Q: Which surface of the target, an ArsR family transcriptional regulator from the TACK group, does this nanobody cover?

Target: MSVHPLEVALGSVGTLRILRVLMSCNKPLTKYAIQKATGLKAVDVKRDLEKLISIGWVKVLKGPVAPEKFLVNRDVEEVRVLEELFRASGYL

Starting nanobody: EVQLVESGGGLVQAGGSLRLFCAASGFTVSDYPIAWLRQAPGKRREWVALIGTDGGTVYADSVKDRFTISRDNAKNTVSLQMNSLKPEDTAIYFCARFEGPRLSLWGQGTQVTVSS

Here is the predicted structure of the unmutated complex.
Amino acid sequence: MSVHPLEVALGSVGTLRILRVLMSCNKPLTKYAIQKATGLKAVDVKRDLEKLISIGWVKVLKGPVAPEKFLVNRDVEEVRVLEELFRASGYL
Amino acid sequence: EVQLVESGGGLVQAGGSLRLFCAASGFTVSDYPIAWLRQAPGKRREWVALIGTDGGTVYADSVKDRFTISRDNAKNTVSLQMNSLKPEDTAIYFCARFEGPRLSLWGQGTQVTVSS
Repeated sequence: MSVHPLEVALGSVGTLRILRVLMSCNKPLTKYAIQKATGLKAVDVKRDLEKLISIGWVKVLKGPVAPEKFLVNRDVEEVRVLEELFRASGYL
Repeated sequence: EVQLVESGGGLVQAGGSLRLFCAASGFTVSDYPIAWLRQAPGKRREWVALIGTDGGTVYADSVKDRFTISRDNAKNTVSLQMNSLKPEDTAIYFCARFEGPRLSLWGQGTQVTVSS
């Protein structure tokens, strides 16, 4: 599995890949879609999404019959700063 | 106590140079990615440069080829060499520590003023 220079520089793979996928999409994604797009194991996607939700960077959309969907919270300044870094580094 | 302290700011004429320093206390600077950010009056804080634990560097397009980030492990500092300074580089410059995707620790900032 190829590791991007930014992932090495920041010492984080799972959370960066999840954020990159969510930042690239205009719509909320299911956990399965995130897993497929990132290539991460299901357990790692679960763990890293929980961390991102706990700090307010990812929002959860849940309906009574549909699976949960996730989207990045651009109201958080750190998310916007990180998105700019992703673009400048070619990660996005 | 864990802290970052910036120094080296000042007043400089356009086209001039300054070198900023970011001193880390309470942790080893090479163990974390370190970034420089800046904030001009009335503007959003924006990132400037990053140095990773591996020594890899990333720059904002607006400063690329003019600014150089480097790390001195013996002094436990990160520095930002700023050349060909422009009035739009006027800002308070902050260094910050990454933990994963988060900027978990900030300095208080150092003022850079570039006169035309």

A: A largely hydrophobic, helical patch around the target's Leu10, Ile55, Trp57 and Leu85, bordered by charged residues. Numbering is sequential along each chain, not an antibody scheme. Structures and outcomes alike are computer predictions, not measurements.

Q: Tell me what mutating the binder's CDR3 phenylalanine 98 to isoleucine does to predicted affinity.

A: Lowers it sharply. Phe98 rests against target Leu10 and Leu85, and with isoleucine no reliable complex emerges. A branched side chain probably cannot replace the broad ring.

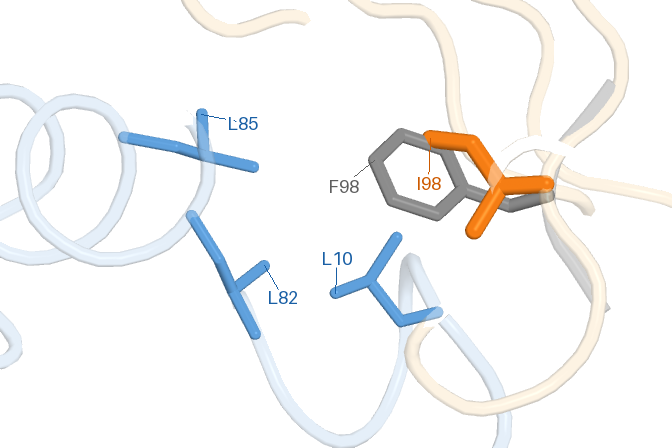
Phenylalanine 98 (gray, old) to isoleucine (orange, new), overlaid on the earlier pose by target Leu10, Leu82 and Leu85 (blue). Throughout, dashed lines are the polar contacts of just the one model drawn; the text follows the consensus of the predictions, so the two can differ.

Q: Will the target be bound less tightly after phenylalanine 98 to arginine?

A: Yes, far less tightly in the prediction, with no dependable pose. Burying a charge among those leucines is probably costly.

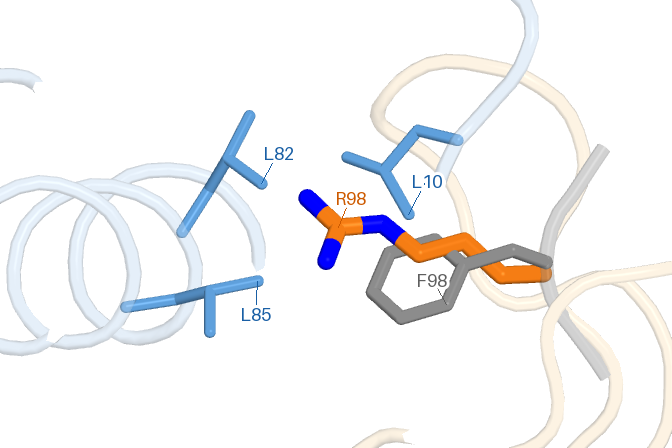
Phenylalanine 98 to arginine, overlaid near target Leu10, Leu82 and Leu85.

Q: Is the valine 58 to leucine variant, in CDR2, going to bind worse?

A: No, about equally, as modelled. It trades contacts with target Leu85 and Ser89 for Leu6, while binder Trp47 loses target Glu84. The starting design stays.

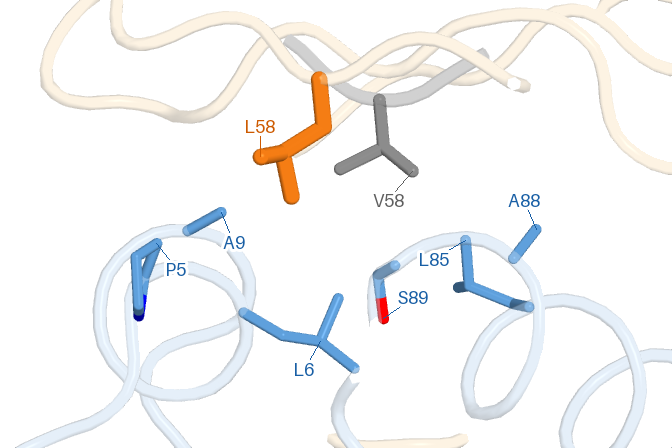
Valine 58 to leucine, near target Leu6, Leu85 and Ser89.

Q: Would proline 101 to tyrosine, in CDR3, be expected to raise or lower binding?

A: Raise it, most likely, making this the best design so far. Tyrosine keeps proline's contacts with target Thr15 and Trp57 and adds Leu52, suggesting that the larger ring fills spare room. Binder Leu50 also gains target Ala9, and binder Val58 gains target Pro5.

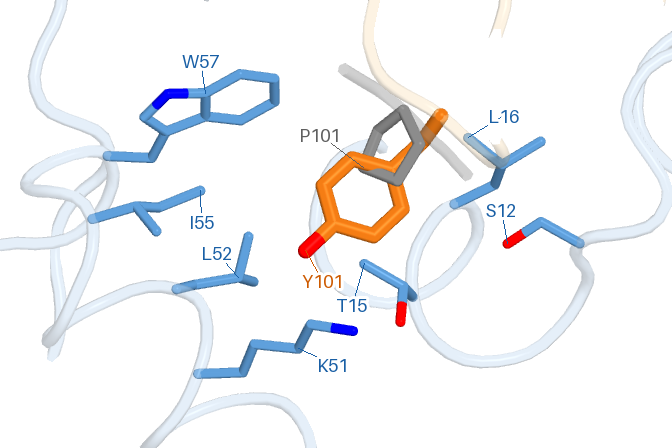
Proline 101 to tyrosine, near target Thr15, Leu52 and Trp57.

Q: Is glycine 52 to isoleucine, in CDR2, better, worse or the same as the best design so far?

A: Much worse, by prediction. Gly52 only grazes target Ala9, and isoleucine leaves the binder without a convincing placement. This design may lack room for a side chain there.

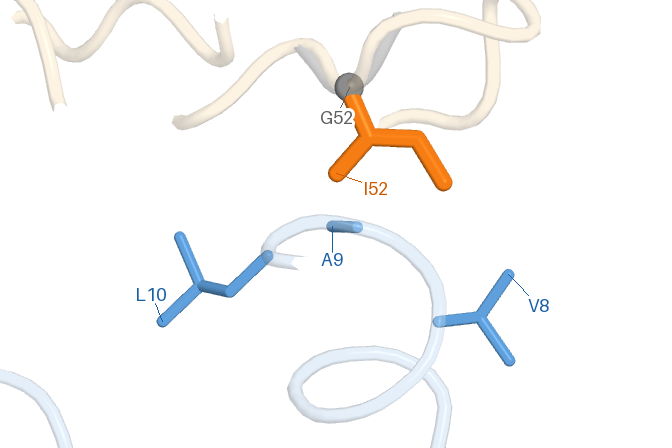
Glycine 52 to isoleucine, overlaid near target Val8, Ala9 and Leu10.

Q: Tell me what leucine 103 to alanine, in CDR3, does to computed affinity.

A: Lowers it greatly, and the pose becomes uncertain. Leu103 only brushes target Val81, so its contacts do not explain the drop.

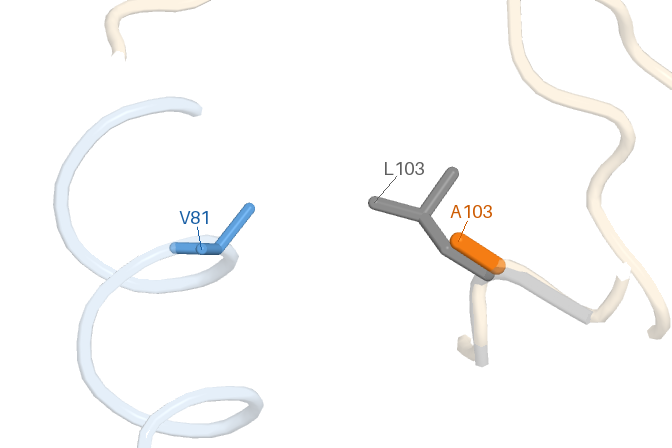
Leucine 103 to alanine, overlaid near target Val81.

Q: Will the target be bound less tightly after tyrosine 101 to isoleucine?

A: Yes, far less tightly, as modelled, with no trustworthy complex. The site formed by target Thr15, Leu52 and Trp57 seems to prefer a ring to a branched chain.

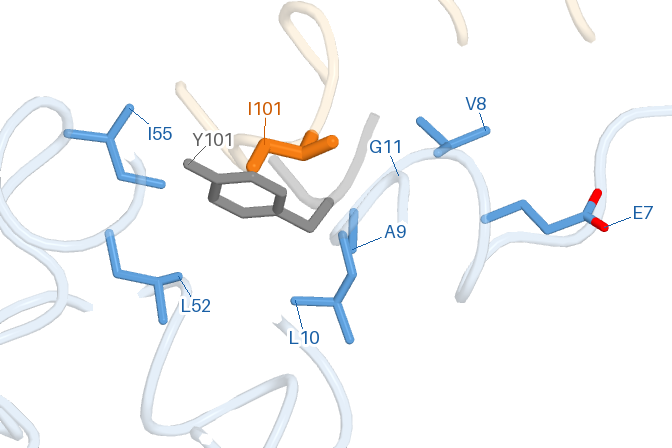
Tyrosine 101 to isoleucine, with target Leu10, Leu52 and Ile55.

Q: Is the phenylalanine 98 to valine variant going to bind worse?

A: Yes, it is predicted to be much worse, with no settled pose. Valine is smaller even than isoleucine and probably leaves a gap beside target Leu10 and Leu85.

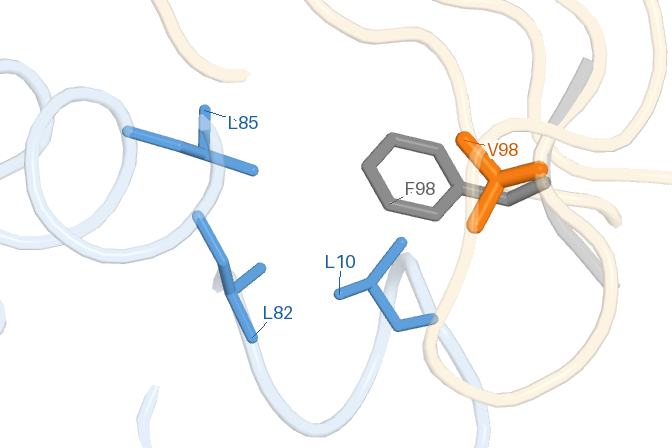
Phenylalanine 98 to valine, overlaid near target Leu10, Leu82 and Leu85.

Q: Would phenylalanine 98 to leucine be expected to raise or lower binding?

A: Lower it steeply, most likely, and again the placement is unreliable. Even leucine falls short, suggesting that the target's leucines need the ring's size and flat shape.

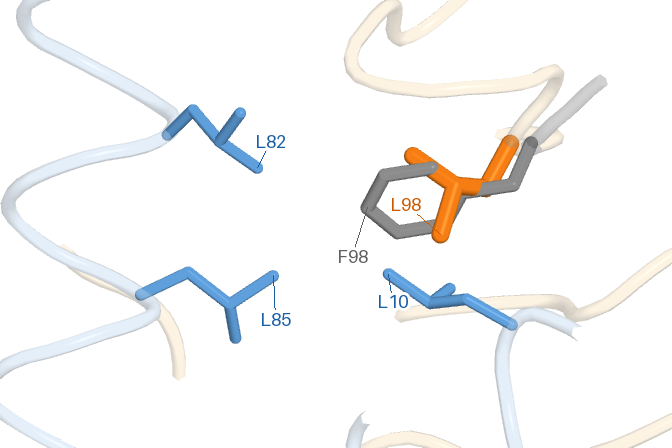
Phenylalanine 98 to leucine, overlaid near target Leu10, Leu82 and Leu85.

Q: Is leucine 50 to tyrosine, in CDR2, better, worse or the same?

A: Far worse, as computed. Leu50 sits against target Ala9 and Leu10, whereas tyrosine yields no credible complex. Its bulk may crowd that spot.

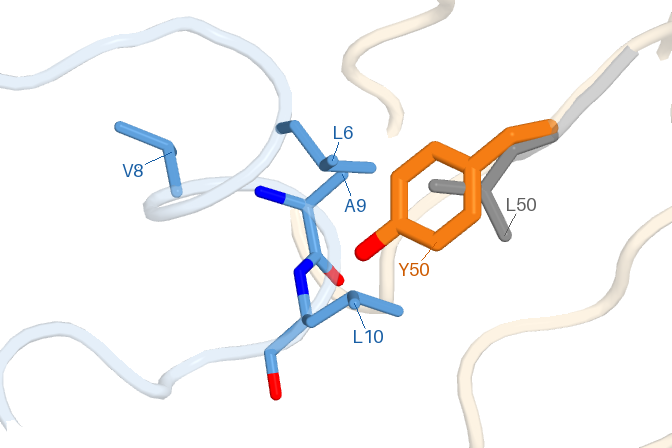
Leucine 50 to tyrosine, overlaid near target Leu6, Ala9 and Leu10.

Q: Tell me what leucine 50 to proline does to predicted affinity.

A: Lowers it sharply, leaving the pose in doubt. Proline has less reach toward target Ala9 and Leu10 and may distort the binder's strand.

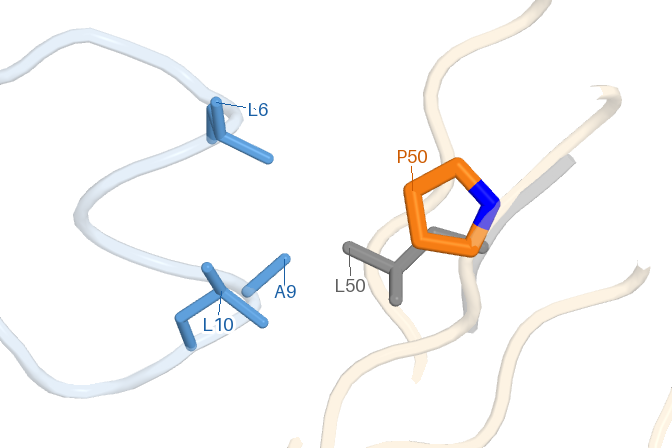
Leucine 50 to proline, overlaid near target Leu6, Ala9 and Leu10.

Q: Will the target be bound less tightly after arginine 102 to lysine, in CDR3?

A: Yes, less tightly, by prediction. Arg102 lies against target Ile55 and Trp57 and forms a salt bridge with Glu78, but lysine keeps only Trp57. Positive charge alone seems insufficient without arginine's reach and flat tip.

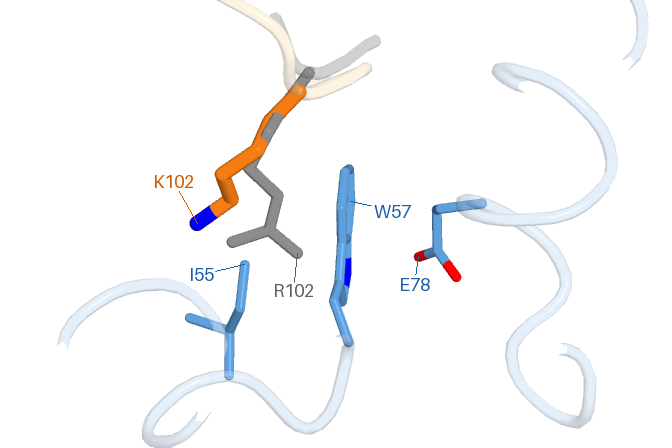
Arginine 102 to lysine, near target Ile55, Trp57 and Glu78.

Q: Is the leucine 103 to phenylalanine variant going to bind worse?

A: Yes, much worse in the model, with no firm placement. Leucine's light contact with target Val81 explains little. Since both smaller and larger replacements fare badly, it may help shape the loop.

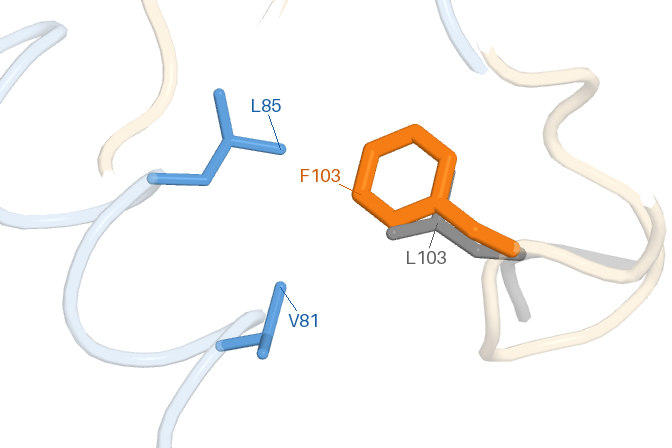
Leucine 103 to phenylalanine, overlaid near target Val81 and Leu85.

Q: Would valine 58 to tyrosine be expected to raise or lower binding?

A: Raise it greatly, most likely, and this becomes the best design so far. Valine here touches target Pro5, Leu6 and Ser89, while tyrosine trades Pro5 for Leu85. Its ring probably bridges the two helices better than valine or leucine. The binder's framework residues Leu37, Arg44 and Arg45 also meet target Val81, Arg80 and Glu77 respectively, though binder Leu50 loses target Ala9.

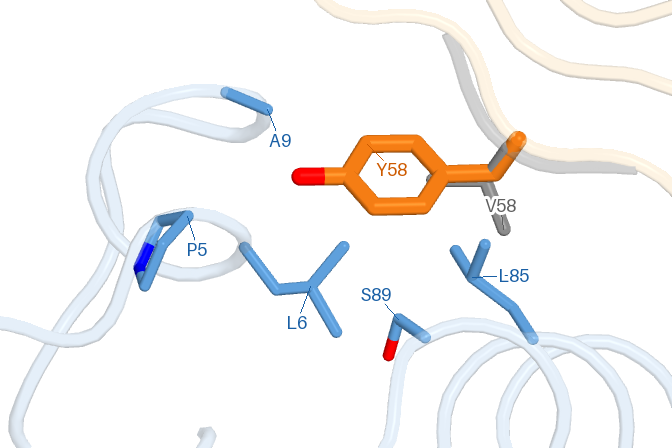
Valine 58 to tyrosine, with the old binder overlaid on the new pose near target Leu6, Leu85 and Ser89.

Q: Is aspartate 54 to leucine, in CDR2, better, worse or the same?

A: Far worse, by prediction. Asp54 contacts target Val8 and Ala9, while leucine merely skims Val8. Binder Leu50 also loses target Leu10, and binder Tyr101 loses target Leu52. Aspartate may support a loop shape that seats the rest.

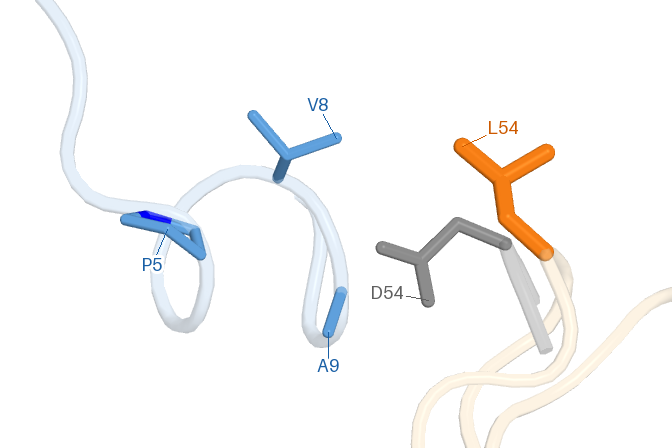
Aspartate 54 to leucine, near target Pro5, Val8 and Ala9.

Q: Tell me what tyrosine 58 to glutamate does to modelled affinity.

A: Lowers it greatly, with no dependable complex. The ring covering target Leu6, Leu85 and Ser89 gives way to a charge, which probably suits that greasy surface poorly.

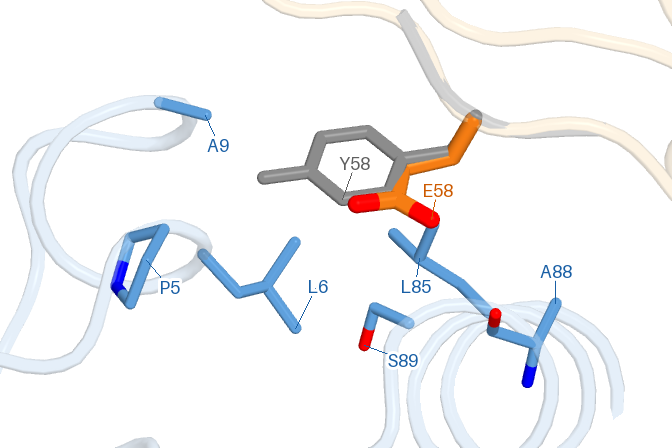
Tyrosine 58 to glutamate, overlaid near target Leu6, Leu85 and Ser89.

Q: Will the target be bound less tightly after glycine 52 to isoleucine, now with Tyr58 present?

A: No, more tightly, as predicted, giving the best design so far. Isoleucine nestles against target Ala9, which glycine only grazes. Binder Pro33 also gains Ala9, and binder Tyr101 gains target Ser12 and a backbone-to-backbone hydrogen bond with target Leu10. Binder Leu37, Leu50 and Asp54 lose target Val81, Leu10 and Val8 respectively. Only Tyr58 distinguishes this from the earlier isoleucine variant, so it may reseat the binder enough to make room.

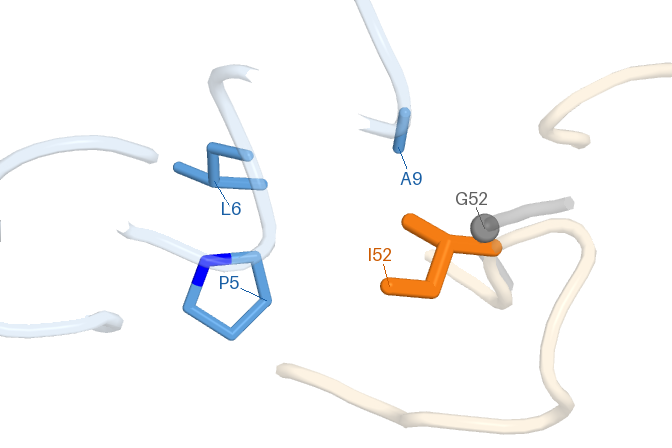
Glycine 52 to isoleucine, near target Pro5, Leu6 and Ala9.

Q: Is the arginine 102 to glycine variant going to bind worse?

A: Yes, far worse, as computed, and the pose is unresolved. Glycine has no side chain to cover target Ile55 and Trp57 or pair with Glu78, and it may loosen the loop.

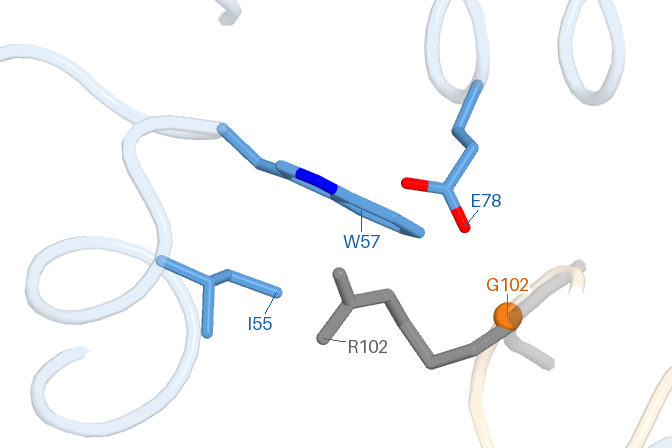
Arginine 102 to glycine, overlaid near target Ile55, Trp57 and Glu78.

Q: Which design comes out best overall?

A: The one carrying proline 101 to tyrosine, valine 58 to tyrosine and glycine 52 to isoleucine. It is predicted to bind far better than the start, with a confidently modelled interface.

Final nanobody: EVQLVESGGGLVQAGGSLRLFCAASGFTVSDYPIAWLRQAPGKRREWVALIITDGGTYYADSVKDRFTISRDNAKNTVSLQMNSLKPEDTAIYFCARFEGYRLSLWGQGTQVTVSS

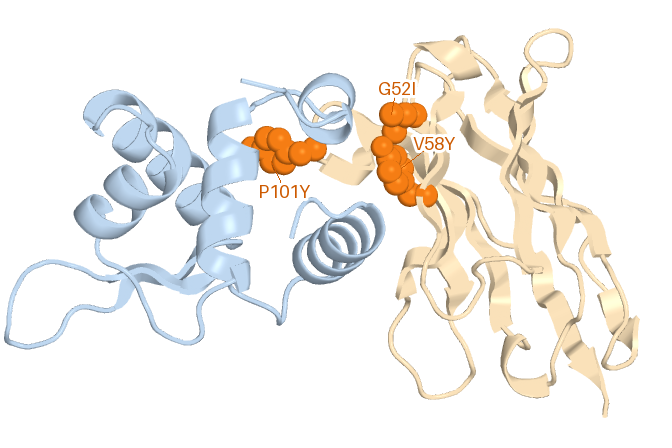
The final complex, with the target pale blue, the binder pale orange and the changed side chains as orange spheres.

Q: What does this target want from a binder?

A: The predictions favor aromatic rings on its hydrophobic patch: binder Phe98 against target Leu10 and Leu82, binder Tyr58 across target Leu6, Leu85 and Ser89, and binder Tyr101 by target Ser12, Thr15 and Trp57. Binder Arg102 combines contact with target Ile55 and Trp57 with a salt bridge to Glu78. Isoleucine at binder position 52 suits target Ala9, but of the two settings tried, only the one with Tyr58.

They also favor keeping binder Leu50, Asp54 and Leu103, the last of which ends up against target Val81 and hydrogen-bonded to target Glu78 through the backbone. In the framework, binder Trp47 covers target Val81, Glu84, Leu85 and Ala88, and binder Arg45 forms a salt bridge with target Glu77, though neither is tested by mutation.

On the binder, the predictions argue against charges at 58 or 98, aliphatic replacements for the aromatic rings, tyrosine or proline at 50, a smaller or bulkier side chain at 103, and shortening Arg102.